How does a small protein bind a surface where greasy side chains lie between acidic ones on one flank and basic ones on the other? It has to cover the nonpolar patch without burying a charge that has no partner. That is the problem posed by this site on an AraC family transcriptional regulator from Cytophagales.

The target sequence, which may be a single domain of the protein, is: MQSAPKNQPTRLYERYRQLIKAHLTDLVKGDAETMLDIEDFADQLCVHPTHLTNTVKAVTGTSACGVFQLEIGHVAKKLLTDRTRTVQEVAMQLDFEPSQFTKWFKRIYGITPKAFRQGQILKS

The starting design, a helical minibinder of 89 residues, is: MSEELSEEERERRRRARRAYRHLEFYLAINDDNGEEAIRAALRRLGEPELYDEVIRLLRSGLPEAAVEFALERGDFFADLLRALDELEE

A model of the two together, with the target as the first chain:
């Protein structure tokens, strides 16, 4: 069993992550205008939203929405290191209302986007 | 035929969907504590009776149904987010 191929739940989870990353790339480039919801990803994966959510939870211990938020956070942190964009521009690029982006980012990372950016600049 | 929505109505729906997503994100992070916070926020809005329906909508993963619910009630999800923000202060 140690060399068995990946099981179906792991394959669905990996496809989900790939779709998230592709979508966030499109959003950052301006090729997409709005952020997709879990229902949209499930539709692209040809599964019911409940099946997607249950599978992601079983594989990762984290909800499908939770996984999505972590991927958004990774992209947000990368954008915040870009000195040509304001925090408001980063928020709007990711289809967030700016004040809600700040609150959301702080809930996940414990510091504001501005403080995160300042910490990254000092490290370089 | 579904293209009969005005630009103003399309924007109103987009705002409602964004507010719904922020609330859904909030619950995903905070789970049961988030439900209690939403209960308190609904009391602050004078809508305590909507609690069960709102939680059901936020946990449903069906944003279109939630948007239809909100559009019948002004800027409901935006108002709920504002009430949540006030309680966190």
């Amino acid at each position: 069993m140690q060399s068995a191929p990946k099981n179906q739940p792991t394959r669905l989870y990996e496809r989900y992550r790939q779709l998230i990353k592709a979508h966030l790339t499109d959003l950052v480039k301006g090729d997409a205008e709005t952020m997709l919801d879990i229902e949209d990803f499930a539709d692209q994966l040809c599964v019911h939203p409940t099946h997607l959510t249950n599978t992601v939870k079983a594989v990762t211990g984290t909800s499908a929405c939770g996984v999505f938020q972590l991927e958004i956070g990774h992209v947000a942190k990368k954008l915040l290191t870009d000195r040509t964009r304001t925090v408001q521009e980063v928020a709007m690029q990711l289809d967030f209302e700016p004040s809600q982006f700040t609150k959301w980012f702080k809930r996940i990372y414990g510091i504001t986007p501005k403080a995160f950016r300042q910490g990254q600049i000092l490290k370089s | 035929m579904s293209e009969e929505l005005s630009e103003e109505e399309r924007e109103r729906r987009r705002r409602a969907r964004r507010a719904y997503r922020h609330l859904e994100f909030y619950l995903a992070i905070n789970d049961d504590n988030g439900e209690e916070a939403i209960r308190a926020a609904l009391r602050r809005l004078g809508e305590p009776e909507l609690y069960d329906e709102v939680i059901r909508l936020l946990r449903s993963g069906l944003p279109e149904a939630a948007v239809e619910f909100a559009l019948e009630r002004g800027d409901f999800f935006a108002d709920l987010l504002r009430a949540l923000d006030e309680l966190e202060e």

Every structure and binding outcome here is computed rather than measured. All swaps are in the binder, and each mutant is built from the running best and compared with it.

Binder R18, on helix 1, pairs with the charge of target D95, hydrogen-bonds to its backbone and rests on target F96 and E97. The binder's loop residue L62 grazes target E39. What do R18F and L62G do together?

The mutant ranks far lower and has no reliable modelled placement. Phenylalanine cannot supply arginine's charge or side-chain hydrogen bonds, a likely cause, although the glycine may contribute.

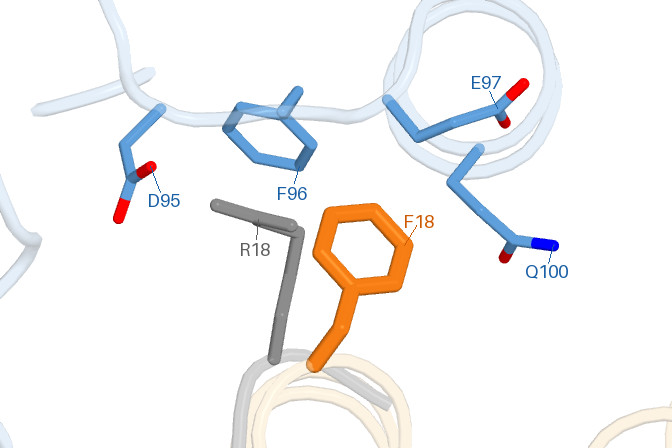
R18F beside target D95, F96, E97 and Q100, with the old side chain gray, the new one orange and target residues blue. These views use one predicted model apiece and draw its polar contacts as dashes; the description keeps to bonds found in a majority of the models.

What follows from E24D, L62Y and D85N? Binder E24 touches target C65 near the like charge of target D37, L62 skims target E39, and binder D85, on helix 5, hydrogen-bonds to target Q100 and leans on target K103.

Predicted binding is reduced, and the binder's position becomes uncertain. Removing an acid beside a target lysine could hurt, as could a bulkier loop, but the swaps cannot be separated.

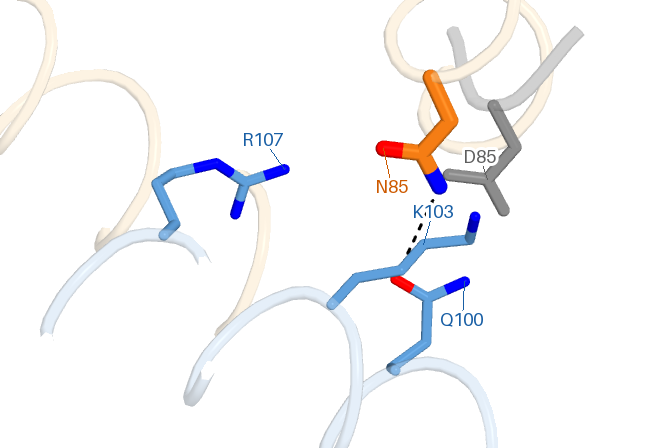
D85N beside target Q100, K103 and R107.

Binder L80, on helix 5, makes no lasting contact with the target. How does L80A fare?

Predicted binding is essentially unchanged, and the swap is not kept. Alanine also stays clear of the target, which probably explains the tolerance.

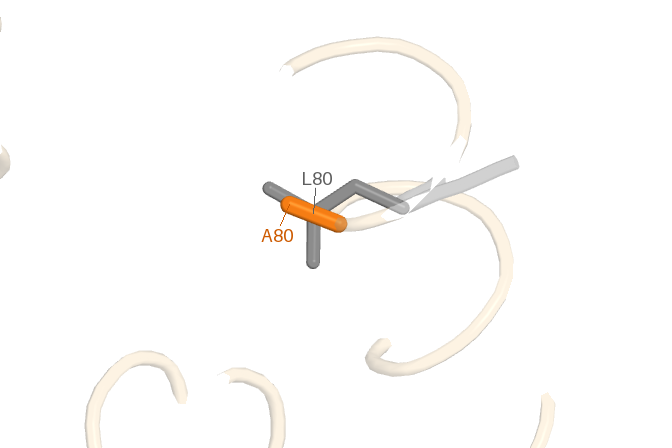
L80A, with no target residue near enough to draw.

On helix 1, binder R17 forms salt bridges with target D37 and D40, while binder H22 lies against target F96 and Q100. Where do R17F and H22N leave the design?

It underperforms by a wide margin in silico, with no trustworthy bound arrangement. Phenylalanine cannot pair with the acids and asparagine offers less surface than histidine, so either swap may be responsible.

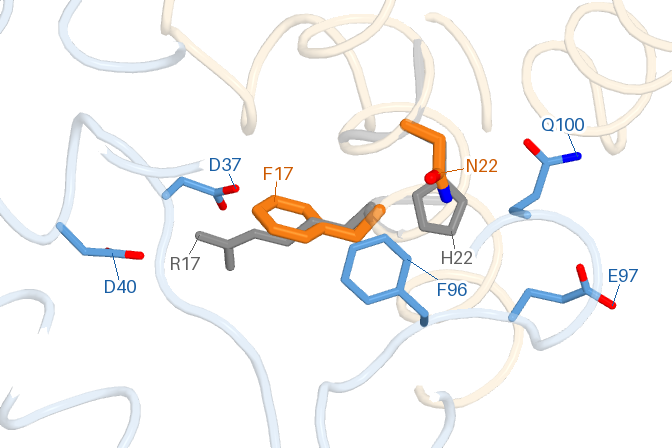
H22N and R17F laid onto the earlier pose, with target D37, D40, F96 and Q100.

Binder F25, on helix 1, sits in a pocket of target C65, F68, Q69, I72, F96 and W104. Binder R17 pairs with target D37 and D40, and binder E88 with target R107. What comes of R17Y, F25I and E88D?

The result is a large predicted loss, without a dependable model of the complex. A charge disappears, a ring becomes a branched chain and an acid shortens, and each is a plausible cause.

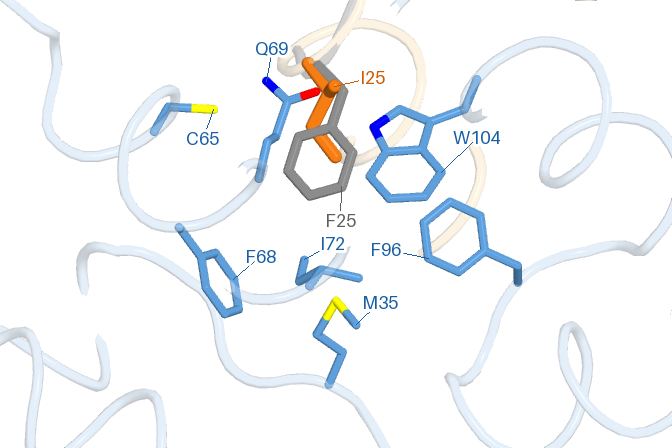
F25I laid onto the earlier pose, among target C65, F68, I72, F96 and W104.

What if F25L is the only swap, putting leucine where the ring meets target F68, F96 and W104?

This mutant ranks far lower, and no convincing placement emerges. Leucine is also hydrophobic, so the pocket seems to need the size and flat face of phenylalanine as well as its greasiness.

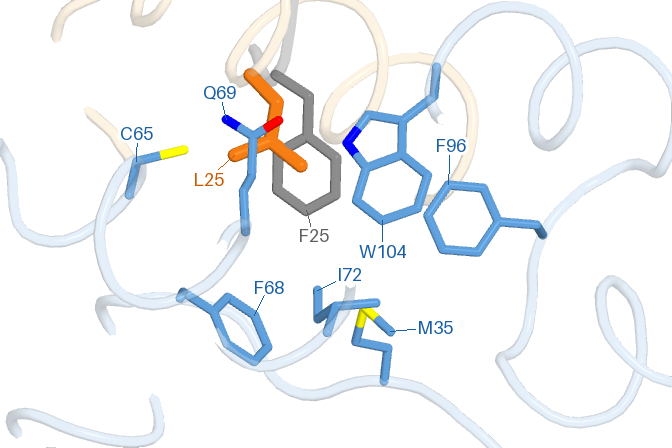
F25L laid onto the earlier pose, among target F68, Q69, I72, F96 and W104.

Binder R14, earlier on helix 1, only brushes target T34. What is the effect of R14L?

Predicted binding is sharply reduced, with the binder's placement unresolved. So light a contact does not explain this. Arginine might offer longer-range attraction to the target's acids, or suit an exposed position better than leucine does.

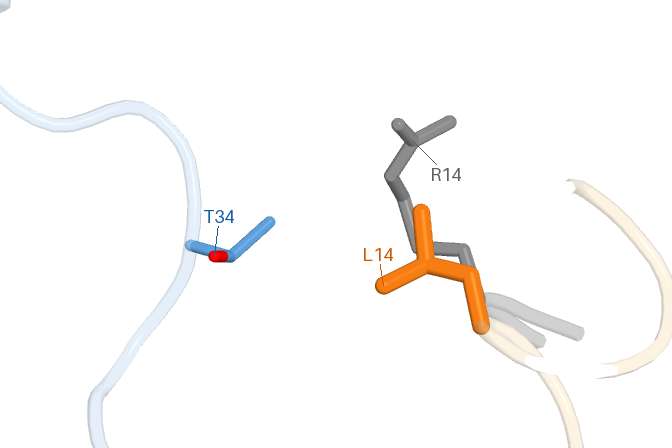
R14L beside target T34.

Binder P63, on helix 4, rests against target D37 and E39. How does P63G compare?

It ranks higher and becomes the running best. The backbones of binder G63 and G61 now hydrogen-bond to target E39. Binder H22 trades target F96 for W104 and bonds to target R107, which loses its salt bridge with binder E88. Removing the rigid proline ring probably lets the binder's main chain settle against the target.

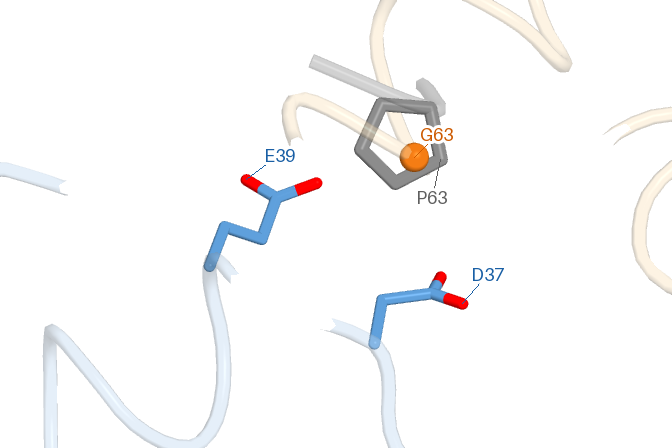
P63G beside target D37 and E39.

In the running best, binder E24 contacts target C65 and binder L62 presses on target E39. What happens with E24A and L62A?

The pair brings a predicted gain and is carried forward. Both alanines only skim their neighbours, and binder G63 and E64 lose backbone hydrogen bonds to target E39, while binder E88 regains target R107. Removing an acid near target D37 may ease repulsion, though neither swap is tested alone.

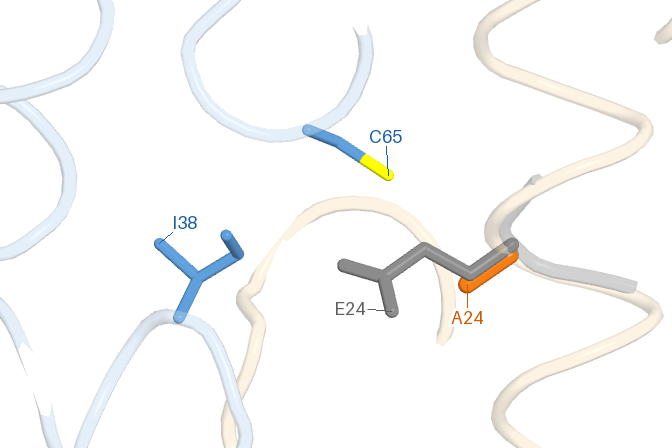
E24A beside target I38 and C65.

Binder Y26, on helix 1, lies against target R107, and binder G63 now grazes target D37 and E39. How do Y26F and G63Y perform?

They underperform heavily in silico. Binder F26 keeps its contact, and binder Y63 covers target D37 and E39, with hydrogen bonds to target E39 and D40. Binder L81 leaves target Q100. These contacts do not readily explain the loss, though shielding acids from water with a ring could be costly.

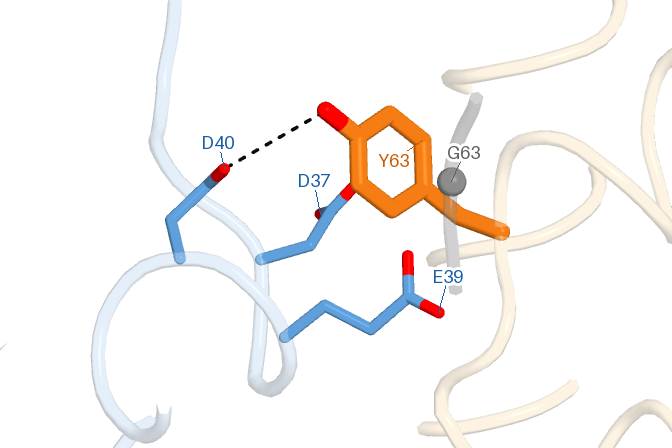
G63Y beside target D37, E39 and D40.

Besides filling the pocket, binder F25 hydrogen-bonds through its backbone to target Q69. What does F25N do?

It causes a large predicted loss. The backbone bond survives, but asparagine reaches only target Q69 and W104. Much of the nonpolar pocket is presumably left unfilled.

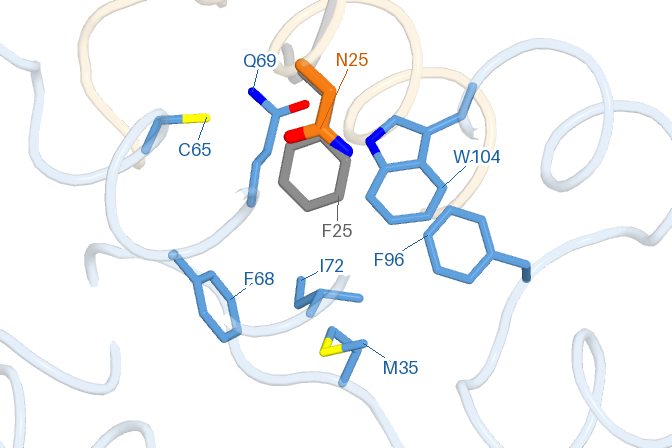
F25N among target F68, Q69, I72, F96 and W104.

Binder A28, on helix 1, touches target C65, whereas binder D32 and R56, on helices 2 and 3, have no steady partner on the target. Where does a mutant with A28D, D32P and R56E rank?

It ranks higher, and all three swaps enter the running best. Binder D28 still touches target C65 and adds hydrogen bonds to target S63, Q69 and the backbone of G66. Binder H22 returns from target W104 to F96, binder D85 bonds to target Q100, and binder F25 loses its backbone bond. Because P32 and E56 stay off the target, the aspartate is the likeliest contributor, but its effect is not isolated.

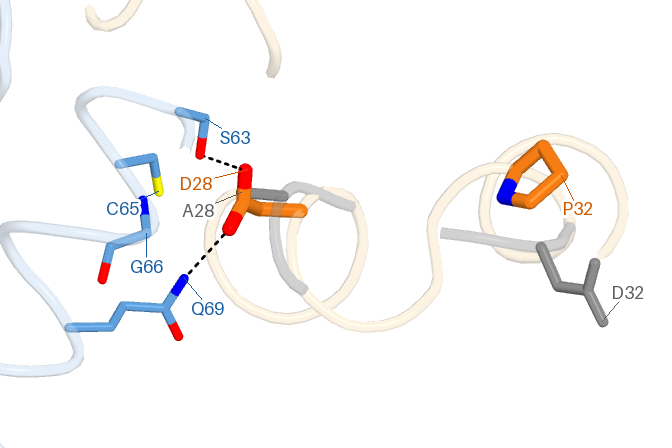
A28D and D32P, with target S63, C65, G66 and Q69.

Binder R21, on helix 1, lies on target M35 and holds target D95 by both charge and backbone. Binder D28 bonds to target S63, G66 and Q69. What results from R21D and D28E?

Predicted binding is greatly reduced, and the binder shifts. Its D21 moves to target C65 and Q69, its E28 reaches target K57, T62 and S63, and its R17 exchanges salt bridges with target D37 and D40 for one with E39. Repulsion from target D95 may drive the shift, or the longer glutamate may not fit where aspartate does.

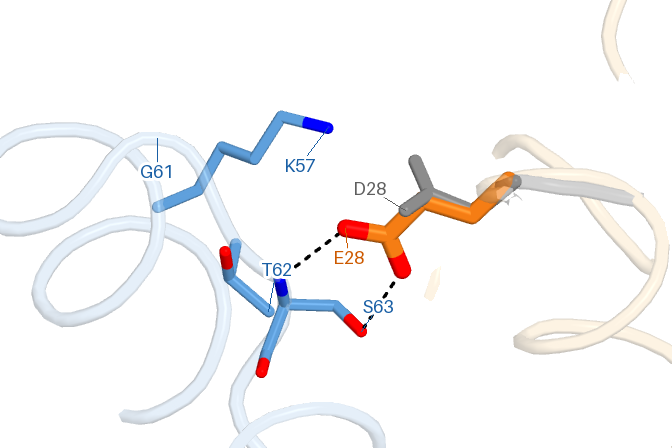
D28E with the old binder laid onto the new pose, near target K57, T62 and S63.

Binder A24 brushes target C65, next to where binder F25 fills the aromatic pocket. How does the design respond to A24Y and F25W?

It ranks far lower. Binder Y24 hydrogen-bonds to target D37, and binder W25 gains target M35 but loses F68. Binder R18 and G61 lose their bonds to the target's backbone, and binder D85 its salt bridge with target K103. The added bulk may prop the surfaces apart, though neither ring can be singled out.

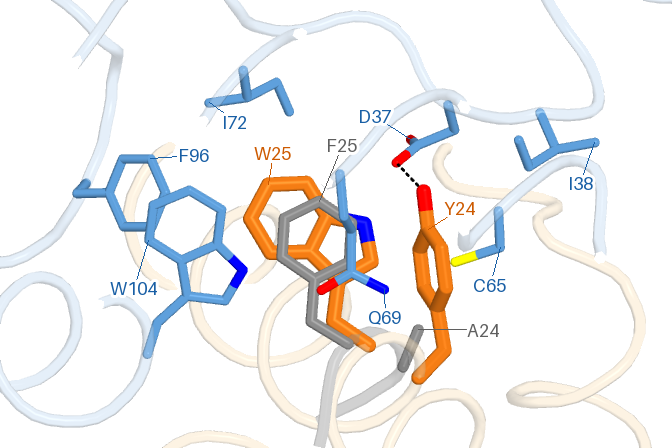
F25W and A24Y among target D37, C65, I72, F96 and W104.

Binder R14 now rests on target T34, and binder R18 engages target D95, F96 and E97. What do R14E and R18Y bring?

They bring a large predicted loss and no credible bound model. Removing two positive charges and adding a negative one probably suits the target's acidic flank poorly.

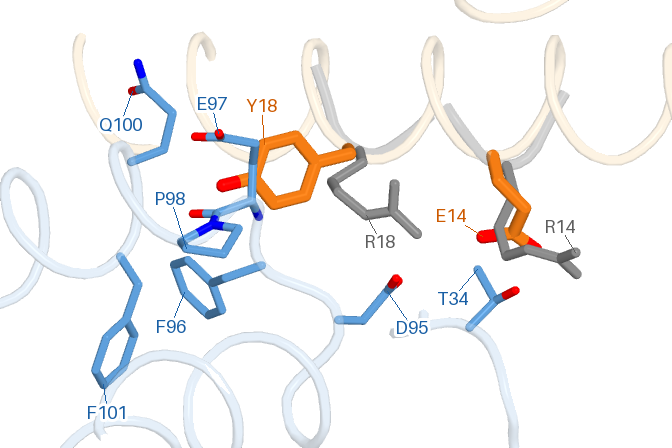
R18Y and R14E laid onto the earlier pose, with target T34, D95, F96 and E97.

What about R18Y alone, facing target D95, F96 and E97 with binder R14 intact?

It too underperforms greatly in silico. Tyrosine touches the same residues and hydrogen-bonds to target D95, but lacks the salt bridge and the bond to that residue's backbone. This suggests that covering the surface cannot replace arginine's charged tip.

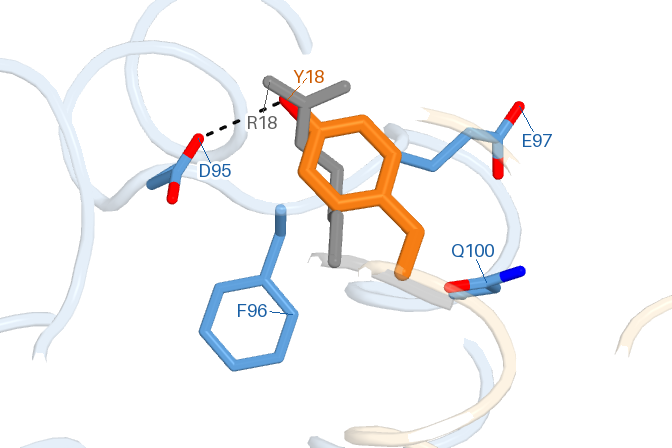
R18Y beside target D95, F96, E97 and Q100.

Binder N30, on helix 1, grazes target R107, and binder S60, on helix 3, grazes target P49. How do N30D and S60I fare?

The mutant ranks lower. Binder D30 makes no lasting contact despite the nearby arginine, and binder I60 still only skims target P49. Packing is lost between binder R18 and target D95, and between binder D85 and target K103. Contacts at the swapped positions offer no clear reason.

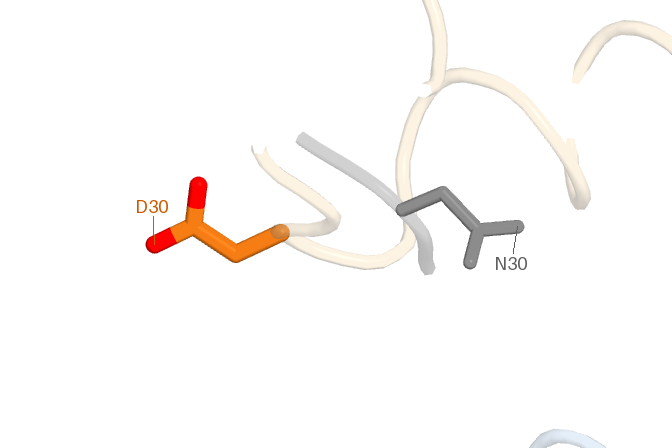
N30D with the old binder laid onto the new pose, and no target residue near enough to draw.

The overall best carries E24A, A28D, D32P, R56E, L62A and P63G. It ranks far higher than the start, and its interface is predicted with confidence.

Its sequence is: MSEELSEEERERRRRARRAYRHLAFYLDINDPNGEEAIRAALRRLGEPELYDEVIELLRSGAGEAAVEFALERGDFFADLLRALDELEE

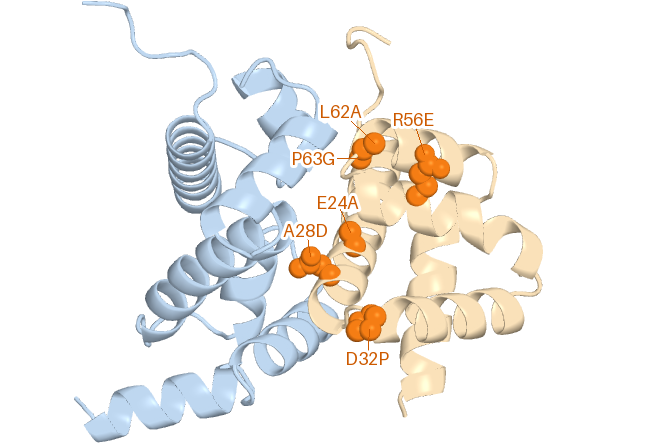
The final complex, with the target pale blue, the binder pale orange and side chains that differ from the start as orange spheres.

The predictions favor a binder whose helix 1 places phenylalanine at position 25 in the pocket around target F68, I72, F96 and W104. They favor arginines along the acidic flank, with binder R17 on target D37 and D40, binder R18 and R21 on target D95, and binder R14 near target T34. Single swaps support F25, R14 and R18 most directly. Aspartate appears to suit binder position 28, beside target S63, G66 and Q69. Binder H22, Y26, I29 and L81 add packing, while binder D85 and E88 meet the charges of target K103 and R107.

Small residues are favored at binder position 63, where glycine seems to let the neighbouring backbone reach target E39, and possibly at 24 and 62. The predictions argue against shrinking or enlarging the pocket ring, replacing the helix 1 interface arginines with neutral or acidic residues, and adding bulk beside the target's acids, even when it makes new contacts.